Researcher: The target is a peptidoglycan-binding protein from an unclassified Streptomyces, possibly just one domain of it: MLSVGSRGPDVVDLQQRLQGIGLYTGAADGYFDVSLQTALRRYQTARNIPQEDGAYGPLTRVVLTAETG

The starting binder is a nanobody of 124 residues: QVQLQESGGGLVQAGGSLRLSCAASEHTSSISGNGWFRQAPGKEREFVAAIPRSNDGAYYADSVKGRFTISRDNAKRTQYLQMSSLKPEDTAVYYCAAFIFNKYGSFGGVEFYWGQGTQVTVSS

Here is the predicted structure of the unmutated complex.
Amino acid sequence: MLSVGSRGPDVVDLQQRLQGIGLYTGAADGYFDVSLQTALRRYQTARNIPQEDGAYGPLTRVVLTAETG
Amino acid sequence: QVQLQESGGGLVQAGGSLRLSCAASEHTSSISGNGWFRQAPGKEREFVAAIPRSNDGAYYADSVKGRFTISRDNAKRTQYLQMSSLKPEDTAVYYCAAFIFNKYGSFGGVEFYWGQGTQVTVSS
């Protein structure tokens, strides 16, 4: 599960996917900051994801991957 | 409307295996992915596993990774959870799920559909 403070290529992938749907406007720099958390929460709310609020876990990942494939 | 029915639950000794099945009542090409959740008595429902329709690989909770495998047979409208190396802490009601990406629903959201649940009891 990724959250604020996480780093690495999985964070880059998350940033790029959220950029692709227009919800994240920052750099895909591989650092999970508060701006990424805000974008992720907006996604989770918009898609009615029932868990992982503000964190990127397997449920949000499967939904986002299905959308952005 | 998708209706889901789980089967394959039961009582098993620790270290054993079970295979859960989840059949959908009708086919829908709009299913975006399938998953399993579980709920132990007095606890919140927790994520176990999911697989997207695009076959981009399966996703697992850390507590089951390496022991459980999710798969799907779209022709039979059935998904499976193969459980191995079972532990008493895996005891729960297991719910299968489908999610549907609804482009024109409320705010273009994802809708989750749930089964009725099947009991898995792992004895020590």
């Amino acid at each position: 599960m990724l959250s604020v403070g996480s780093r690495g290529p999985d964070v880059v992938d998350l940033q790029q996917r959220l950029q692709g749907i227009g919800l994240y406007t920052g750099a895909a720099d591989g650092y999970f900051d508060v701006s990424l958390q805000t974008a992720l929460r907006r996604y989770q709310t918009a898609r009615n994801i029932p868990q992982e609020d503000g964190a990127y876990g397997p449920l949000t990942r499967v939904v986002l991957t299905a959308e952005t494939g | 409307q998708v209706q889901l029915q789980e089967s394959g639950g039961g009582l098993v000794q620790a270290g054993g295996s079970l295979r859960l099945s989840c059949a959908a009542s009708e086919h829908t090409s709009s299913i975006s992915g399938n998953g399993w959740f579980r709920q132990a008595p007095g606890k919140e429902r927790e994520f176990v596993a999911a697989i997207p329709r695009s076959n981009d690989g399966a996703y697992y909770a850390d507590s089951v990774k390496g022991r459980f495998t999710i798969s799907r047979d779209n022709a039979k409208r059935t998904q499976y959870l193969q459980m191995s190396s079972l532990k008493p802490e895996d005891t729960a009601v297991y719910y299968c799920a489908a999610f549907i990406f609804n482009k024109y629903g409320s705010f273009g959201g994802v809708e989750f559909y749930w089964g009725q649940g099947t009991q898995v009891t792992v004895s020590s």

How does it sit on the target?

Modeller: The predictions give it no reliable placement. All structures and binding effects here are computed, not measured. Residues are numbered sequentially along each chain, without an antibody numbering scheme.

Researcher: What does G108L+G109T do to the binder's CDR3, where neither glycine has a defined contact yet?

Modeller: The modelled interaction gets stronger, making this the running best. Leu108 lies against target Arg47 and Glu67, while Thr109 finds no lasting partner. Replacing two flexible glycines may steady the loop, though their contributions can't be separated.

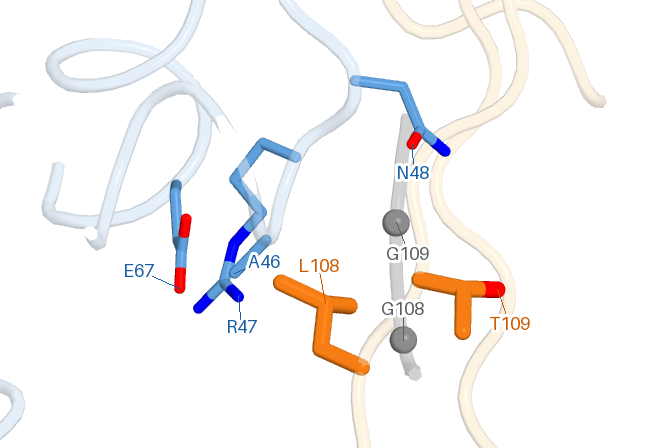
G108L+G109T near target Ala46, Arg47, Asn48 and Glu67, with old side chains gray, new ones orange and target residues blue. Here and below, any dashes link polar atoms that lie close in one sampled model; some don't hold up in repeat predictions, and the text doesn't count them.

Researcher: On top of that, what about T28I+S32F+T109S? None of the old residues, two in CDR1 and one in CDR3, touches the target consistently.

Modeller: Predicted binding is stronger, and all three carry forward. Phe32 covers target Val63 and Ala66, Ser109 hydrogen-bonds to target Asn48, and Ile28 stays unengaged. Binder Phe99 gives up those same valine and alanine contacts, and binder Pro52 loosens from target Val62. A ring plausibly suits this nonpolar helix surface, but the gain belongs to the set.

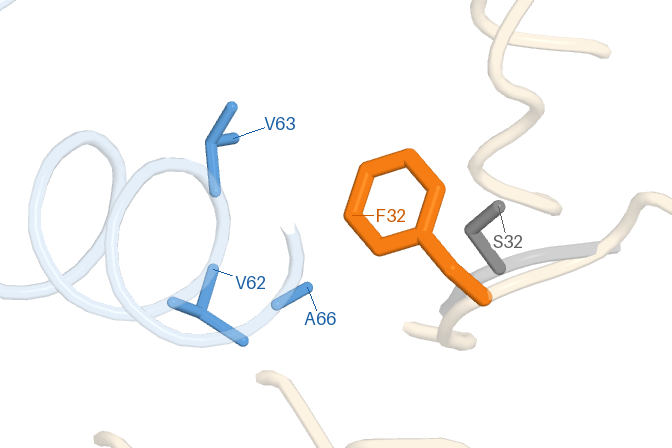
S32F beside target Val62, Val63 and Ala66.

Researcher: Binder Leu108 rests on target Arg47 and Glu67, and its backbone hydrogen-bonds to that arginine. How does L108N fare?

Modeller: It is predicted to weaken binding. Asn108 only grazes target Ala46, Arg47 and Glu67. Charged residues have nonpolar stems, which leucine probably covers better than a polar amide does.

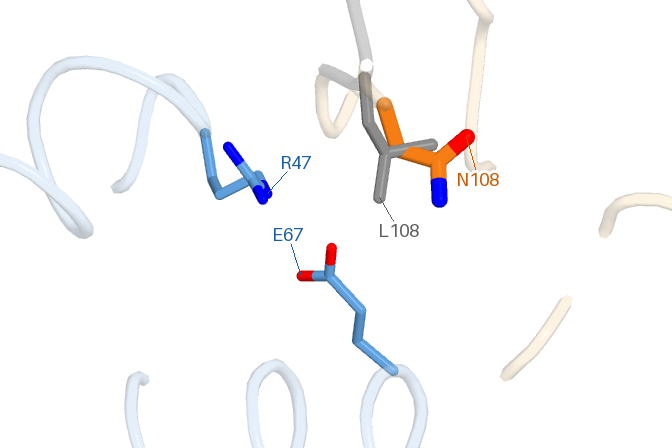
L108N with target Arg47 and Glu67.

Researcher: And S109G, at the serine that hydrogen-bonds to target Asn48?

Modeller: The modelled interaction gets weaker. Gly109 just brushes target Ala46 and Arg47. Binder Tyr59 and Phe107 pick up target Pro58 and Ala46 respectively, but that apparently doesn't offset the lost bond and a more flexible loop.

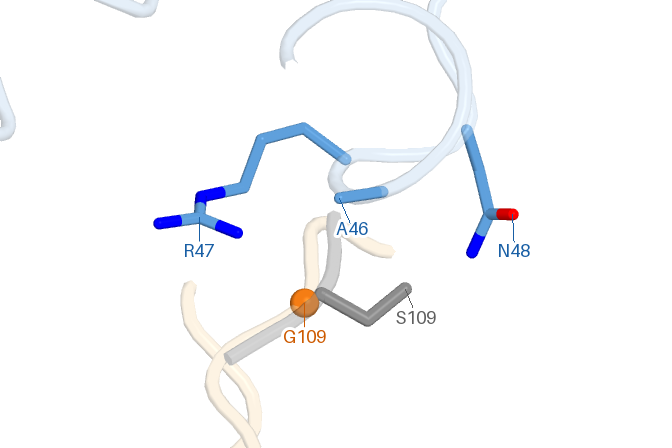
S109G near target Ala46, Arg47 and Asn48.

Researcher: In CDR2, binder Ala50 touches target Val62, and in CDR3, Phe112 sits on target Pro50 and Leu59. What happens with A50I+F112S?

Modeller: The pair is predicted to destabilize the complex greatly. Ile50 reaches target Pro58 as well as Val62, but Ser112 holds nothing. Despite added contacts on the target's Pro58 and Val62, binder framework residue Phe47 loses target Leu59 and its backbone hydrogen bond to target Gln51. Crowding at 50, the missing ring at 112, or both could be responsible.

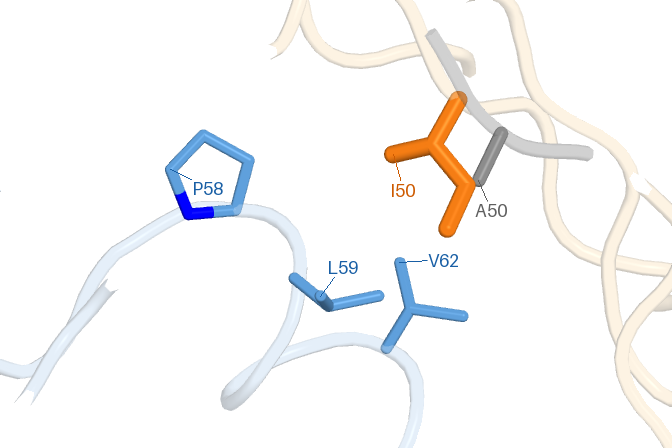
A50I among target Pro58, Leu59 and Val62.

Researcher: What if Ser109, with its bond to target Asn48, is changed by S109Y?

Modeller: That is predicted to strengthen binding, and it becomes the running best. Tyr109 trades the bond for contact with target Arg47, while binder Phe101 and Val110 settle onto target Val63. Aromatic rings often lie well against arginine, and this one may help seat the whole loop.

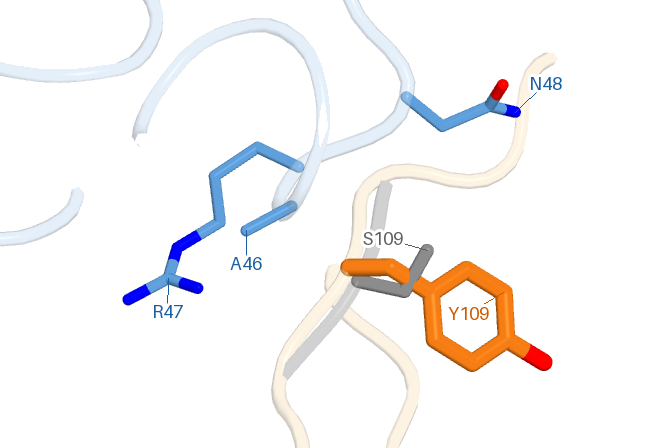
S109Y with target Ala46, Arg47 and Asn48.

Researcher: What about L108Y+F112L? Leu108 holds target Arg47 and Glu67, and Phe112 now rests on target Pro50.

Modeller: Predicted binding is much weaker, and the binder has no dependable placement. Tyrosine may be too bulky at 108, or leucine a poor substitute for the ring at 112. This design alone can't distinguish them.

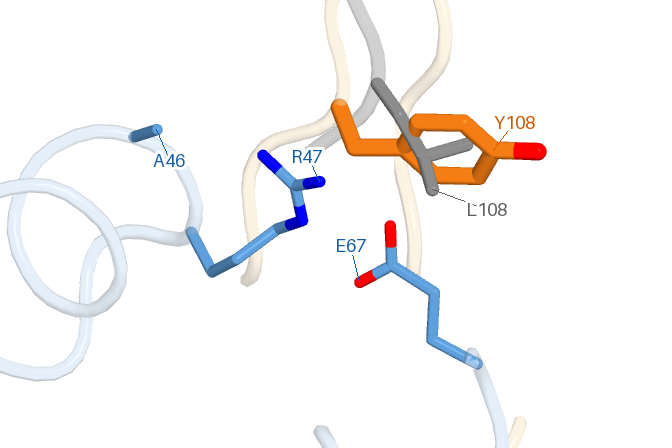
L108Y near target Ala46, Arg47 and Glu67.

Researcher: Binder Tyr59 in CDR2 spans target Pro58, Arg61 and Val62, and Tyr109 leans on target Arg47. How does Y59F+Y109N do?

Modeller: The modelled interaction gets far weaker, leaving no trustworthy pose. One mutation removes a hydroxyl and the other a ring that covered arginine. Either loss could matter.

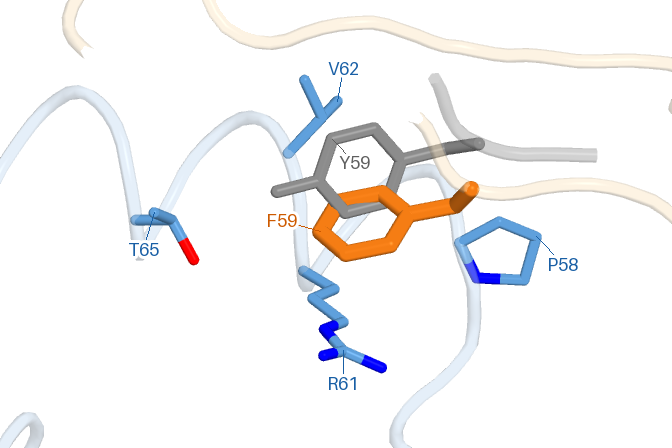
Y59F beside target Pro58, Arg61, Val62 and Thr65.

Researcher: What does A50L do alone, where the binder's alanine meets target Val62?

Modeller: It is predicted to weaken binding sharply. Leu50 touches more of the target, at Pro58, Leu59 and Val62, and binder Phe32 also reaches Val62. Yet binder Phe47 loses its bond to target Gln51, as it did in the Ile50 design. A larger side chain probably wedges the neighbouring framework out of position.

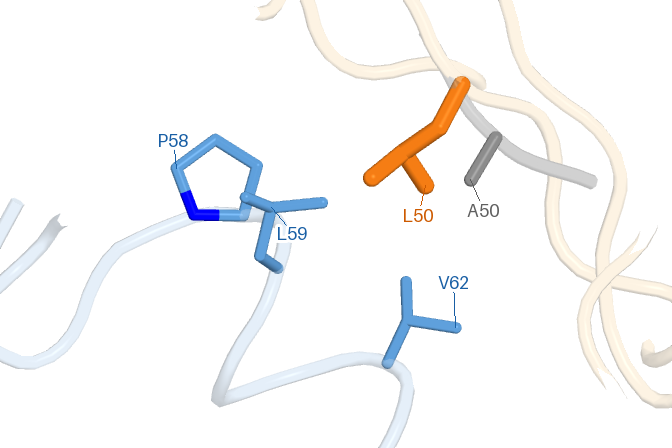
A50L among target Pro58, Leu59 and Val62.

Researcher: And N34G+P52K+Y109T? Binder Asn34 in CDR1 has no regular partner, Pro52 in CDR2 skims target Val62, and Tyr109 lies on target Arg47.

Modeller: Together they are predicted to destabilize the complex severely, and no clear binding mode remains. Adding glycine and removing proline could loosen two loops while the ring at 109 is also lost, but no single cause stands out.

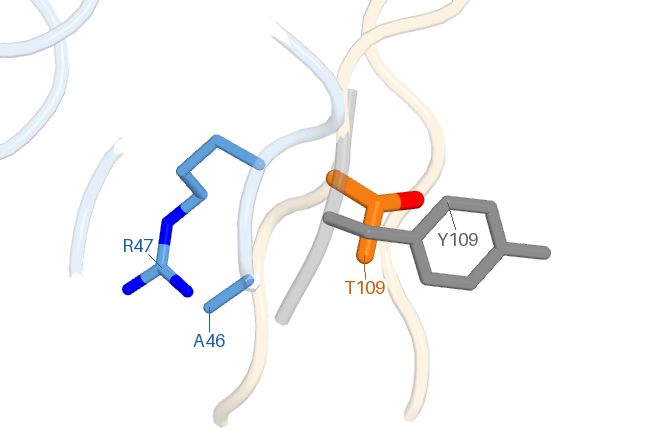
Y109T near target Ala46 and Arg47.

Researcher: What about F112L by itself, at the ring touching target Pro50?

Modeller: Predicted binding is far weaker. Leu112 keeps no stable contact. Binder Phe32 gains target Val62, but framework Phe37 and Phe47 both leave target Leu59, and Phe47's bond to target Gln51 goes. Being hydrophobic seems insufficient at 112, where a ring may brace the framework contacts. A pose does survive, which suggests that L108Y added to the earlier pair's loss.

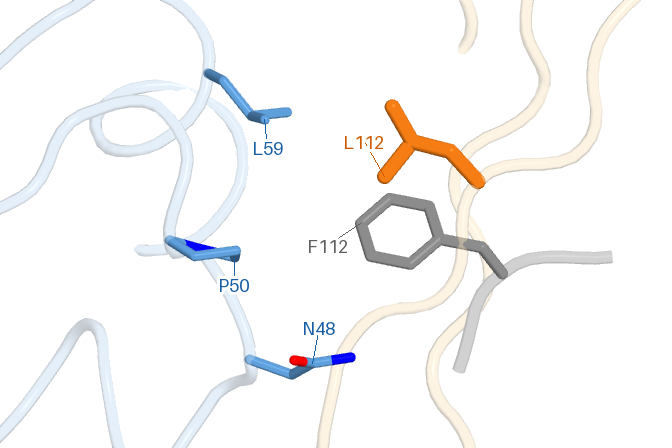
F112L with target Asn48, Pro50 and Leu59.

Researcher: Binder Pro52 is lightly against target Val62, Phe101 in CDR3 covers target Val63, Ala66 and Glu67, and Tyr109 meets target Arg47. What comes of P52F+F101A+Y109W?

Modeller: The modelled interaction gets much weaker, with no reliable docking. Stripping away Phe101's broad contact is a plausible cause, though the bulkier residues at 52 and 109 could also interfere.

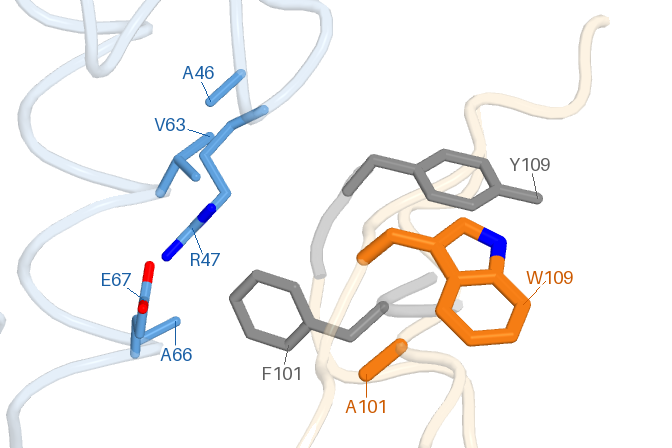
F101A+Y109W laid onto the earlier design's pose, with target Ala46, Arg47, Val63, Ala66 and Glu67.

Researcher: How about F32Y+Y109S, with Phe32 on target Val63 and Ala66 and Tyr109 on target Arg47?

Modeller: It is predicted to weaken binding greatly, and the placement becomes uncertain. An earlier running best had Ser109, kept its pose, and differs from this design only at 32. That points to Tyr32, whose hydroxyl may fit poorly against the nonpolar patch.

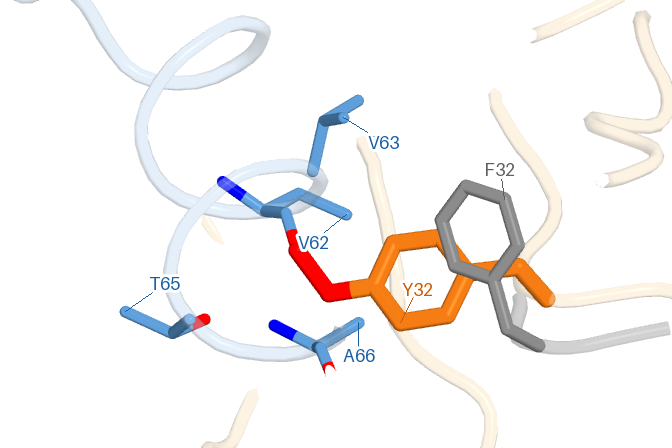
F32Y beside target Val62, Val63, Thr65 and Ala66.

Researcher: Binder Val110 in CDR3 shares a backbone-to-backbone hydrogen bond with target Arg47 and touches target Val63. What does V110Y do?

Modeller: Predicted binding is very much weaker, and no convincing pose emerges. The backbone bond holds this position close to the target, so there is probably room for valine but not for a large ring.

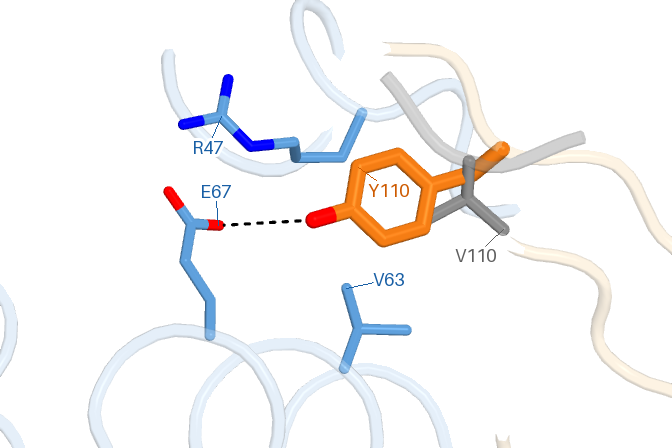
V110Y near target Arg47, Val63 and Glu67.

Researcher: And L108Y+Y109F+F112S? Leu108 contacts target Arg47 and Glu67, Tyr109 shares that arginine, and Phe112 contacts target Pro50.

Modeller: This combination is predicted to destabilize the complex heavily, leaving the binder without a settled position. Tyr108 and Ser112 both appeared in earlier designs with large losses, so it says little about Phe109.

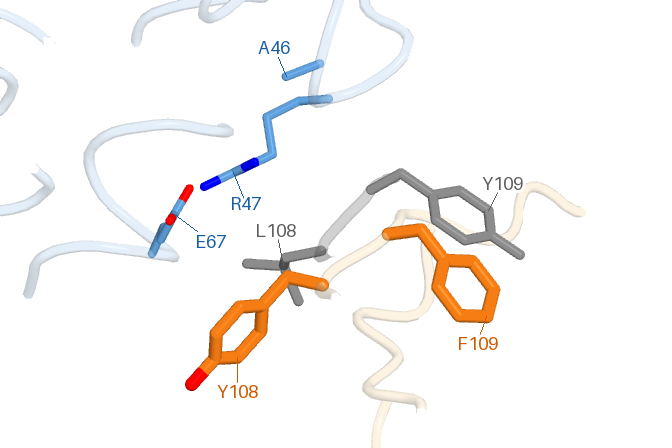
L108Y+Y109F placed on the earlier design's pose, with target Ala46, Arg47 and Glu67.

Researcher: Tyr109 lies against the target's positively charged Arg47. What happens with Y109D?

Modeller: The modelled interaction gets weaker. Asp109 hydrogen-bonds to target Asn48 instead of pairing with the arginine. Binder Val110 loses its backbone bond to target Arg47, and both it and Phe101 leave target Val63. Covering the arginine seems more useful than offering an opposite charge.

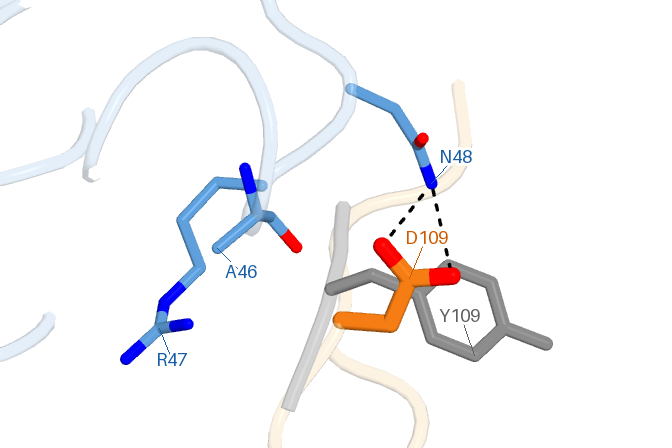
Y109D with target Ala46, Arg47 and Asn48.

Researcher: What about F32R, where the ring covers target Val63 and Ala66?

Modeller: Predicted binding is much weaker. Arg32 scarcely reaches target Ala66. Binder Phe99 takes over the patch and Pro52 closes on target Val62, but Tyr109 leaves target Arg47 and Val110 leaves target Val63. A charged group probably suits this surface poorly, and the disturbance appears to spread into CDR3.

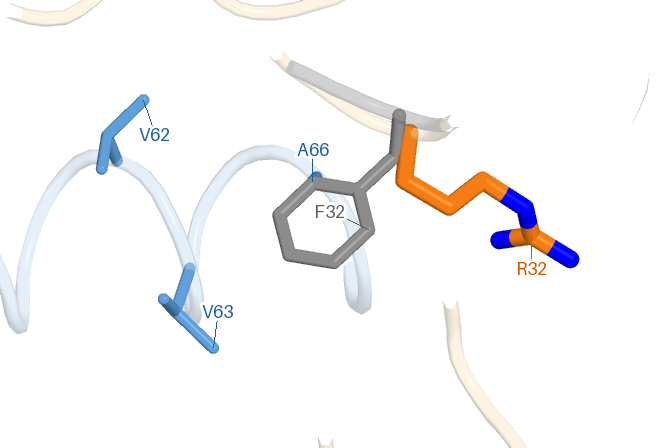
F32R beside target Val62, Val63 and Ala66.

Researcher: How does F112Y fare, given Phe112's contact with target Pro50?

Modeller: It is predicted to stabilize the complex and becomes the running best. Tyr112 now lies against target Asn48 and hydrogen-bonds to its backbone. Unlike leucine or serine, it keeps the ring, and its hydroxyl likely supplies the polar anchor on this target loop.

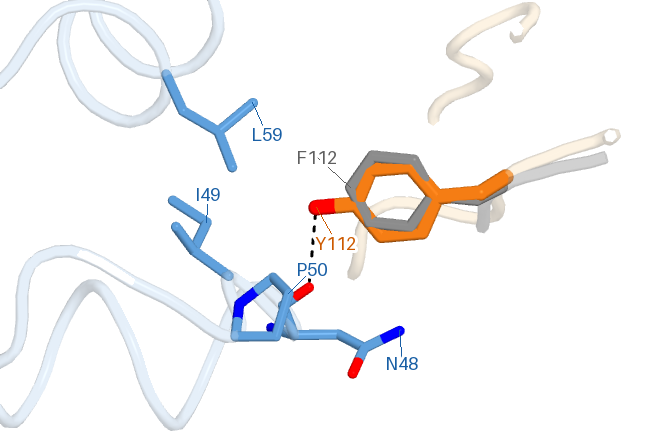
F112Y near target Asn48, Ile49, Pro50 and Leu59.

Researcher: And N55D, at a CDR2 asparagine with no persistent target contact?

Modeller: Predicted binding is essentially unchanged, so Asn55 stays. Asp55 has no partner either, which probably explains the indifference. Elsewhere, binder Phe99 gains target Leu59, while binder Ala50 loses target Val62.

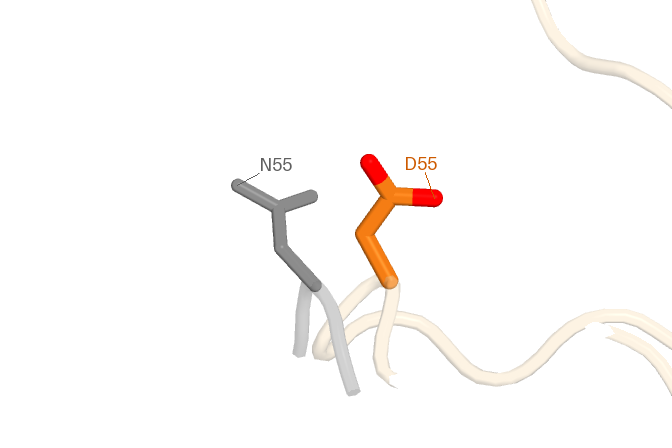
N55D, with no target residue near enough to be drawn.

Researcher: Which design is best overall?

Modeller: The one carrying T28I+S32F+G108L+G109Y+F112Y. Its predicted binding is far stronger than the start's, and its interface is confidently modelled: QVQLQESGGGLVQAGGSLRLSCAASEHISSIFGNGWFRQAPGKEREFVAAIPRSNDGAYYADSVKGRFTISRDNAKRTQYLQMSSLKPEDTAVYYCAAFIFNKYGSFLYVEYYWGQGTQVTVSS

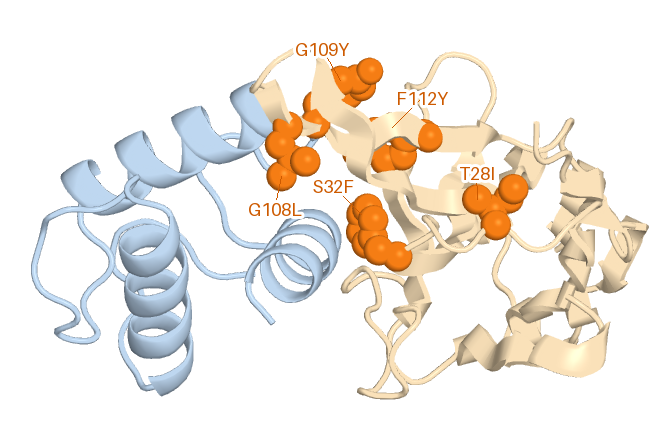
The whole final complex, with the target pale blue, the binder pale orange and side chains that differ from the start as orange spheres.

Researcher: So what does this target want from a binder?

Modeller: The predictions favor nonpolar cover for the target's helical stretch from Pro58 to Glu67. Binder Phe32 and Phe101 cover target Val63 and Ala66. Binder Ala50, Pro52, Tyr59 and Phe99 surround target Val62, and framework Phe37 and Phe47 meet target Leu59.

Around target Arg47 and Asn48, they favor close packing combined with backbone hydrogen bonds. On the binder, that means leucine at 108, tyrosine at 109, a compact valine at 110, and an aromatic ring at 112, preferably tyrosine. The backbones of binder Arg45 and Phe47 also anchor target Gln51.

They disfavor extra bulk at binder positions 50 and 110, a charge or hydroxyl added at 32, asparagine and probably tyrosine at 108, glycine or aspartate at 109, and losing the ring at 112. New contacts are worth little in these predictions when they come at the cost of the framework's hold on target Gln51 or CDR3's hold on target Arg47.